Student: The target is an oxo-4-hydroxy-4-carboxy-5-ureidoimidazoline decarboxylase domain-containing protein from Zygosaccharomyces.

Target sequence: MQYQNFVHASKDHQLVIMNELFEPCQGLVQLTIVNDEFMSRAQQLNSYKEYIELVRSTLLQVCLEAEASPVENRIELLKDVVNAHPRLGEAKKQLSTHSTMEQKSLQNSQDSPEIQKKLLDLNHEYEKVYPGLRFVVFVNGRTRLEIMEVMESRIASGNTWFQEMRIAMQELCNIAQDRHLKNRCRF

Starting minibinder: QEITEFLEFLVDNGVETYEEFEEAYKEYAKENGIDPDDEEEYEYYLKQYELLMKIFKQYRANQ

A model of the two together, with the target as the first chain:
């Protein structure tokens, strides 16, 4: 769908498109599709690239406000947005829409049982250090081993909960830009 | 993604019940060479639809 058709579509239709770029949840919808100030700005944009950057700035502003005044509803909104994203290593999506099980089995066979266990353990460790957050990363062509080193570094970083939340929001938007680029025929 | 196009169709046609979803899915599967009896594929489409419908209902209720 062309951007101008998307940004003027019904809220229901916009959510369907957002599901392709982001992991939709009530928190993201409340900040974007049903937010009059956000939509007024979004309608002045000319591309999905700019739209994703508007989402990024919106999410980072919420992070800033929550850090300055950490009321429960702001914290829960941020957690809702991050926790909509699947954990690294969790097989959560069926990828065949036209029933080619070959594509699915090739993806699943690439992670050894040792790597799968390590990812599970690292996800649990990250969430223990940062309660209510999930580890989010734009893989950007890196190997599982390289990403596990990133996870270990973030666990040991000494970052605050809010620093990790801001990193998660950046990574969600980097993933959205990558999804946009890889689907140029739709966007 | 074909699932996005199907979900757009459901929204544009006001599909809001499981019966309407199942009827639309069976027609979509026939048109796209998908086995309508493939339970794994059906469940994938259904779970995506359920997620979106839950969100739709919630923001509609707040208007």

Every structure and outcome here is a computed prediction, untested by experiment.

Tell me whether the first round's changes, D12E and Y45W, affect how the binder binds the target.

Tutor: They seem to: predicted binding weakens sharply. The binder's D12, on helix 1, hydrogen-bonds to target H13, while Y45, on helix 3, has no steady contact. With both enlarged, the model cannot place the binder confidently. The longer acid may miss the histidine, or the tryptophan may not fit, but we cannot separate them. The starting design remains the incumbent.

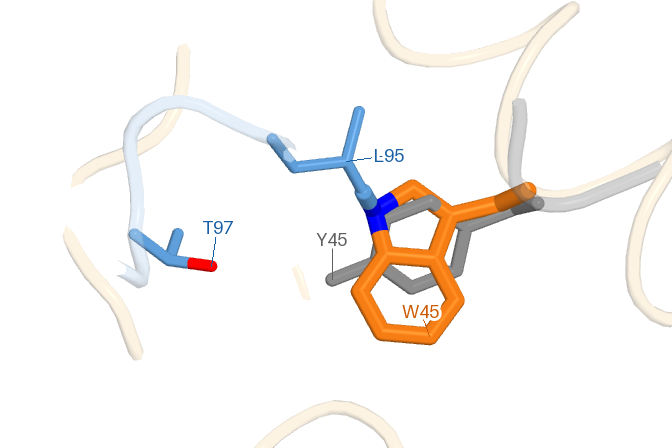
Y45W near target L95 and T97, with the old side chain in gray, the new one in orange and target residues in blue. The close-ups each come from a single predicted structure, whose polar contacts are dashed; the description keeps to bonds found in a majority of the models.

Student: Evaluate Q58L against the incumbent.

Tutor: It probably underperforms by a wide margin, so we drop it. Q58, on helix 3, packs against target Q26 and hydrogen-bonds to it. Leucine keeps the packing but cannot make the bond, and the binder's I55 also loses touch with Q26. That suggests this target glutamine prefers a polar neighbor.

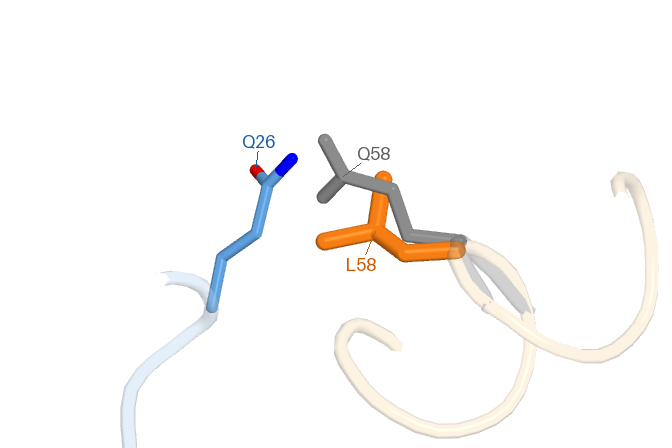
Q58L beside target Q26.

Student: Can I3V with Y59F be regarded as beneficial for engaging the target?

Tutor: No, the pair is predicted to be highly detrimental and is discarded. I3, on helix 1, rests against target T97. Y59, on helix 3, packs against target K11, V29 and V34, and hydrogen-bonds to target D12 and the backbone of K11 and D12. With both side chains trimmed, no reliable pose emerges, and this round alone cannot say which matters.

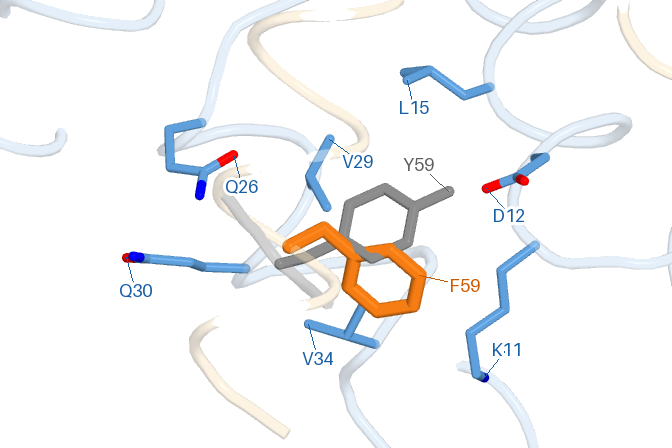
Y59F, from the paired change, among target K11, D12, L15, Q26, V29, Q30 and V34.

Student: How would binding shift if the binder took on Y59F alone?

Tutor: It would likely weaken greatly, and again the model finds no trustworthy pose. Phenylalanine keeps the ring and lacks only the hydroxyl, so the hydrogen bonds around target K11 and D12 appear central to holding the binder in place. This change is enough for a loss like the previous one, leaving the effect of I3V unknown. Y59 stays.

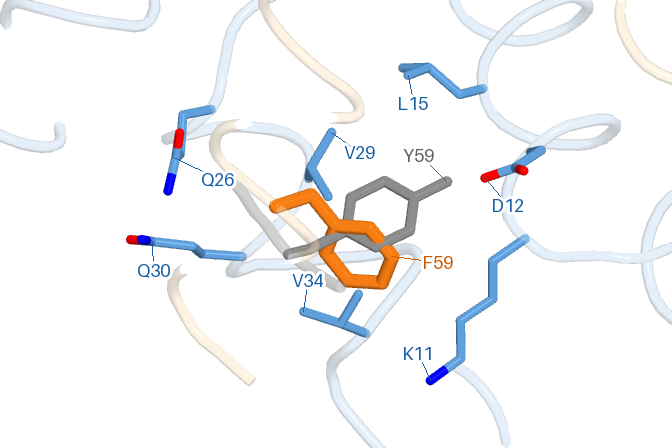
Y59F alone, with target K11, D12, L15, Q26, V29, Q30 and V34.

Student: Is it true that N32D with E41A would leave binding unaffected?

Tutor: No, predicted binding drops steeply, and neither is kept. Position 32, on helix 2, has no steady target contact as either residue. E41, on helix 3, only grazes target S96, and alanine holds no contact. The binder's L51 even gains packing against target P24. These contacts do not explain the loss.

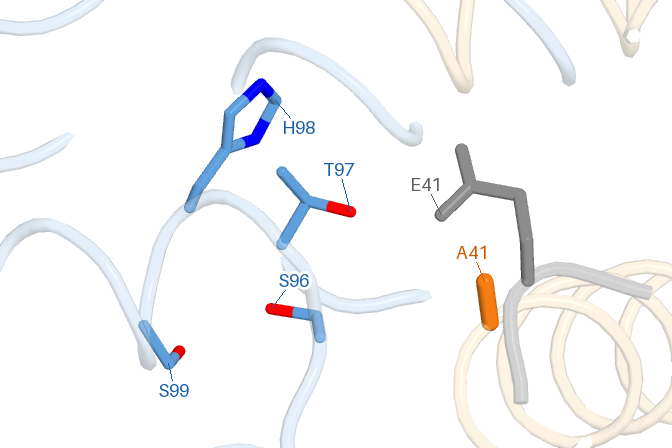
E41A near target S96, T97, H98 and S99.

Student: Tell me whether I55V affects binding.

Tutor: It seems to: modelled binding becomes far weaker. I55, on helix 3, nestles among target L15, P24, C25, Q26 and V29, a largely nonpolar patch. Valine is just one carbon smaller, yet the pose becomes uncertain. Isoleucine's extra reach is probably needed to fill that patch, so we keep it.

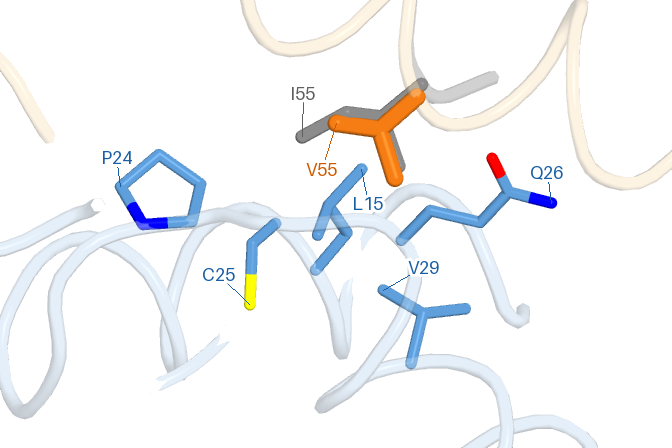
I55V among target L15, P24, C25, Q26 and V29.

Student: How does L10I with F56V compare with the incumbent?

Tutor: It probably outperforms it, and becomes the new incumbent. Position 10, on helix 1, makes no steady target contact before or after. F56, on helix 3, packs against target D12 and L15, whereas valine keeps only D12. The binder's E8 also loses its hydrogen bond and packing with target H13. Lost contacts hardly explain a gain. A smaller residue at 56 may let the helix settle better, or I10 may help within the binder, but neither can take the credit alone.

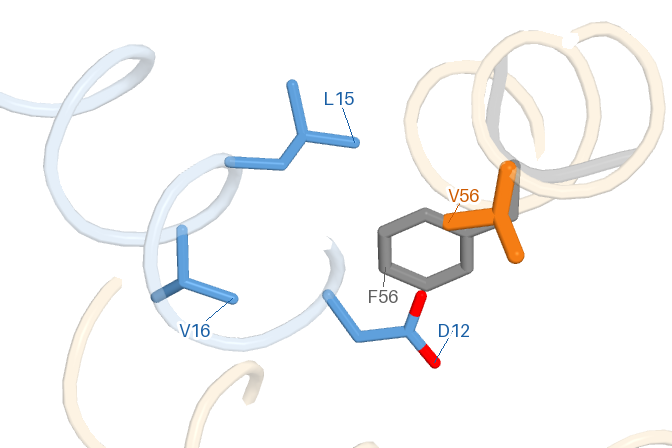
F56V beside target D12, L15 and V16.

Student: Can I34E with Q48Y be considered beneficial?

Tutor: No, the prediction is strongly unfavorable, and the incumbent stands. I34, in a binder loop, packs against target H98. Q48, on helix 3, hydrogen-bonds to target N19 in the starting design but has no steady contact in the incumbent. After the changes, the binder has no dependable placement. Either charging a nonpolar position or adding a bulky ring could be responsible.

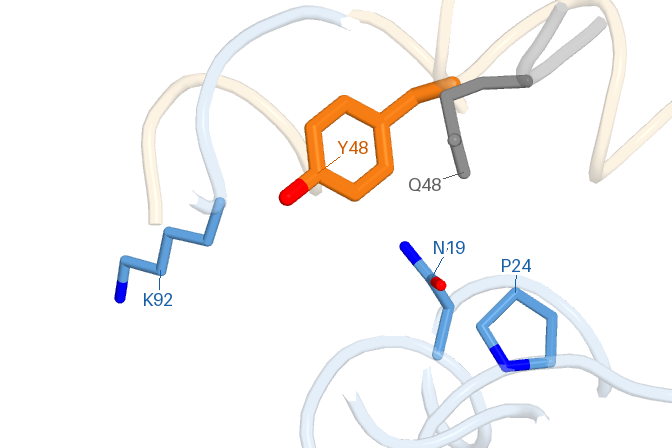
Q48Y near target N19, P24 and K92.

Student: How would binding shift with Q1S?

Tutor: It would probably not shift. The binder's first residue only brushes target E20, N183 and R186, and serine still brushes E20 and N183. Such glancing contacts at a chain end likely contribute little. We keep Q1.

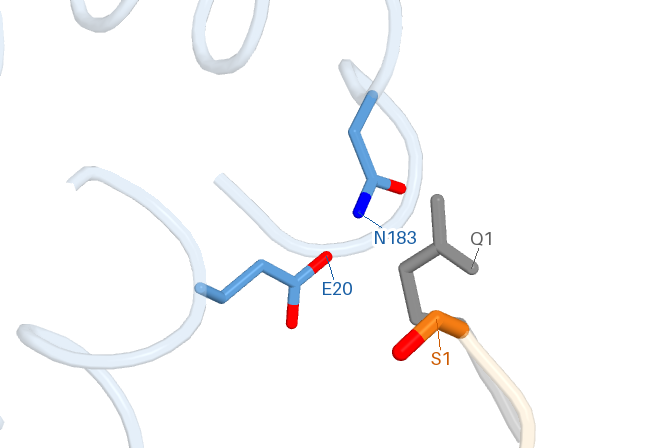
Q1S near target E20 and N183.

Student: Would V11W leave binding unaffected?

Tutor: No, binding is expected to fall a long way. V11, on helix 1, packs against target D12 and H13. With tryptophan there, the model no longer settles on a pose. The likely reason is that the helices meet too closely here for a large ring, so valine stays.

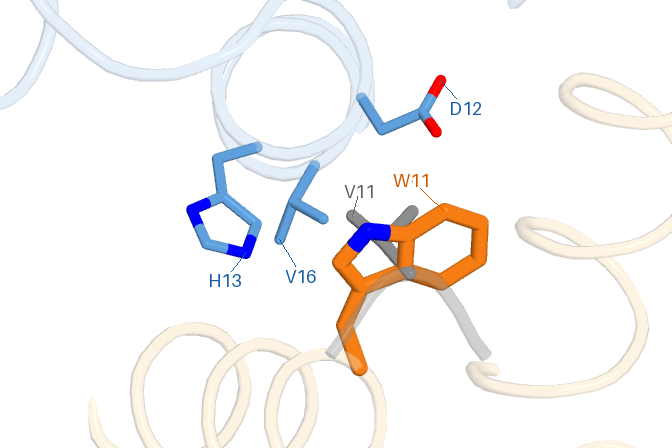
V11W beside target D12, H13 and V16.

Student: Tell me whether A61G affects binding.

Tutor: It doesn't appear to, in the predictions. Position 61, near the end of helix 3, has no steady target contact as alanine or glycine. Glycine tends to loosen helices, but perhaps that matters little so near the terminus. The binder's I34 loses its packing on target H98 at no evident cost. The incumbent is unchanged.

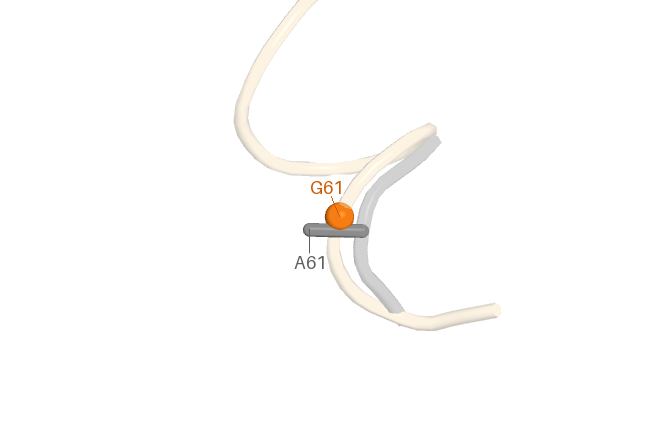
A61G, with no target residue close enough to be drawn.

Student: Evaluate L52F against the incumbent.

Tutor: It probably does better, and we carry it forward with L10I and F56V. Both leucine and phenylalanine at this helix 3 position pack against target L15 and V16, but the ring may cover that hydrophobic surface more fully. Elsewhere, the binder's L7 gains packing on target N19 and its E41 forms a salt bridge with target K93, while I34 leaves target H98. A small reseating of the binder may therefore contribute too.

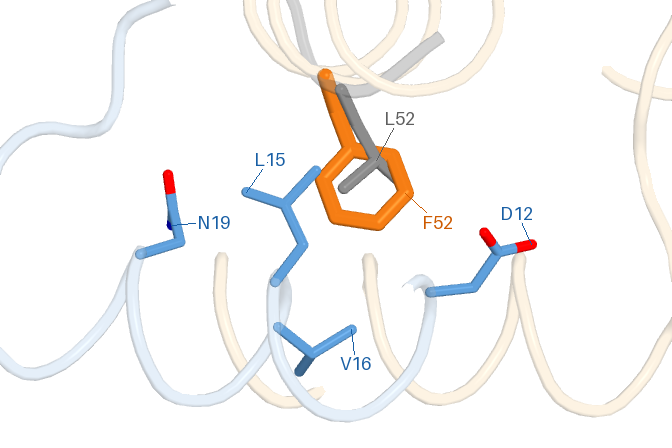
L52F with target D12, L15, V16 and N19.

Student: Can Q58N be regarded as beneficial?

Tutor: No, it is predicted to be inconsequential, so Q58 stays. In this incumbent, Q58 only packs against target Q26. Asparagine packs there too and adds a hydrogen bond, without a gain. Given the earlier loss with leucine, a polar amide may matter more here than that particular bond.

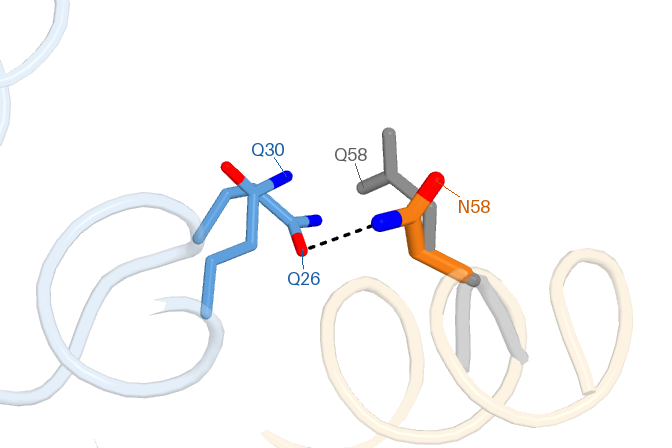
Q58N near target Q26 and Q30.

Student: How would binding shift if the binder took on Q1E?

Tutor: It would probably stay where it is. Q1 skims target E20 and R186, and glutamate skims only R186. Although acid and arginine carry opposite charges, no salt bridge forms. As with serine, this end of the binder seems indifferent, and the change is not adopted.

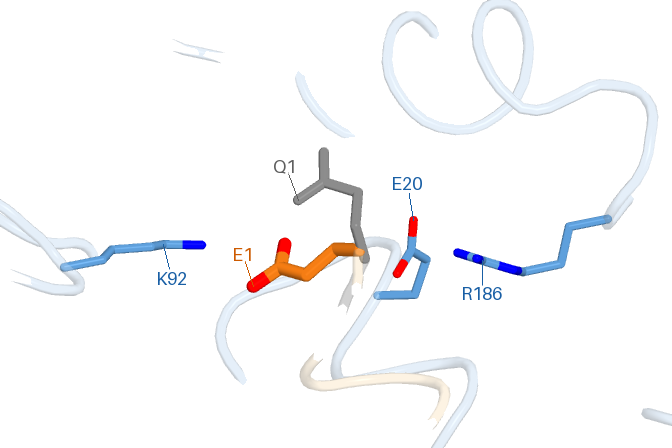
Q1E near target E20, K92 and R186.

Student: Is it true that E40Q with Y59H would leave binding unaffected?

Tutor: No, computed binding drops heavily, and we discard the pair. Position 40, on helix 3, merely trades faint contact with target S96 and T97 for faint contact with Q94. H59 still packs against target K11, V29 and V34 and hydrogen-bonds to target D12, but loses tyrosine's bonds to the backbone of K11 and D12. Histidine is probably too short to reach. That fits the Y59F result, though E40Q may share the blame.

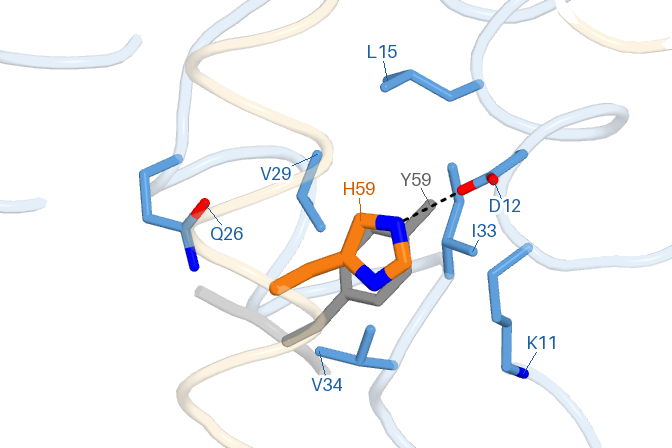
Y59H among target K11, D12, L15, Q26, V29, I33 and V34.

Student: Tell me whether E2D with V56I affects binding.

Tutor: The pair doesn't appear to move predicted binding, so the incumbent holds. Position 2, on helix 1, has no steady contact with either acid. V56 by now only lightly touches target D12 and L15, while isoleucine packs against both. Unless E2D masks a gain, extra packing here seems to buy little.

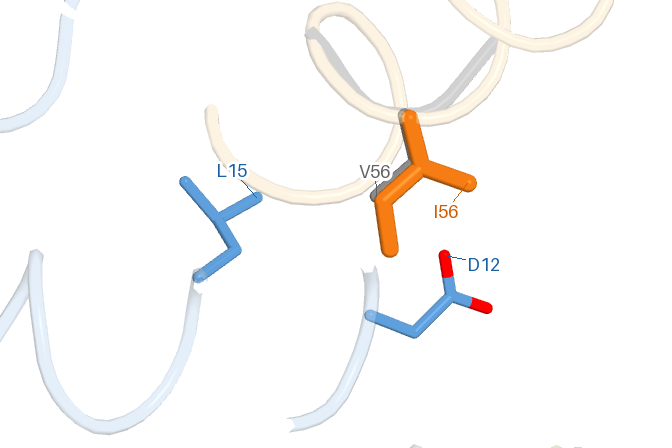
V56I beside target D12 and L15.

Student: How does E40D compare with the incumbent?

Tutor: It probably matches it, and we leave E40 in place. Glutamate grazes target S96 and T97, and the shorter aspartate grazes only S96. The position looks peripheral, although this change preserves the charge and so does not tell us whether E40Q is harmless.

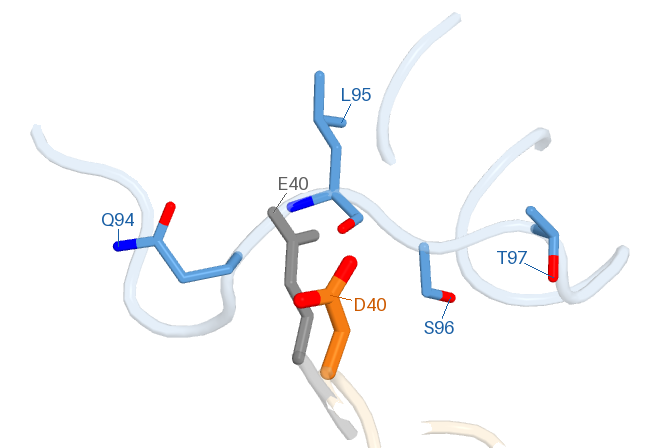
E40D near target Q94, L95, S96 and T97.

Student: Can L7I be regarded as beneficial for engaging the target?

Tutor: No, it is predicted to be detrimental, though less so than the other losses. L7, on helix 1, packs against target V16 and N19, while isoleucine scarcely reaches V16. The binder also loses T4's packing on target R186 and E41's salt bridge with target K93. New contacts with target Q26, a backbone hydrogen bond from K54 and packing from I55, do not compensate. Branching nearer the backbone probably fits less well and shifts the binder. L7 stays.

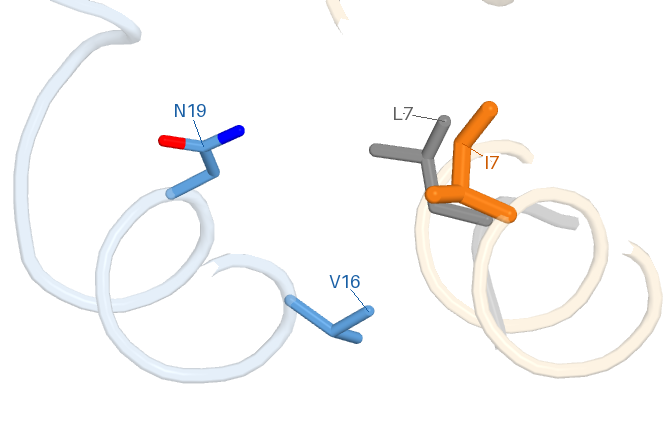
L7I beside target V16 and N19.

Student: Which design comes out best overall?

Tutor: The one carrying L10I, F56V and L52F. It is predicted to bind far better than the start, with a confidently modelled interface.

Final sequence: QEITEFLEFIVDNGVETYEEFEEAYKEYAKENGIDPDDEEEYEYYLKQYELFMKIVKQYRANQ

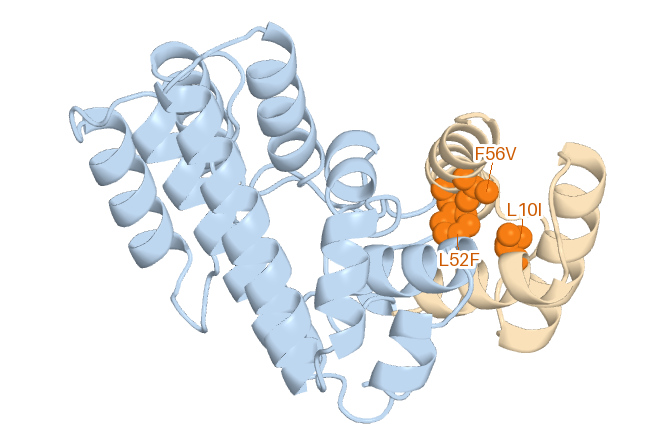
The whole final complex, with the target in pale blue, the binder in pale orange and side chains that differ from the start as orange spheres.

Student: What does this target want from a binder?

Tutor: The predictions favor a closely fitted hydrophobic center on helices 1 and 3. That means isoleucine at 55 against target L15, P24, C25 and V29, phenylalanine at 52 over L15 and V16, leucine at 7 against V16 and N19, and a compact valine at 11 beside D12 and H13. Valine or isoleucine serves at 56, alongside I10.

They also favor tyrosine at 59, bonding to target D12 and the nearby backbone, and an amide at 58 beside target Q26. Around these, the final model has salt bridges from binder E8, E41 and R60 to target R186, K93 and D12, respectively. Binder T4 and D12 hydrogen-bond to target E20 and H13, and binder Y44 packs on target K93. None of these surrounding contacts is probed in isolation.

Positions 1 and 61 look tolerant, and 40 accepts either acid. The predictions argue against removing the hydroxyl at 59, shortening 55, putting a large ring at 11, making 58 nonpolar, or swapping leucine for isoleucine at 7.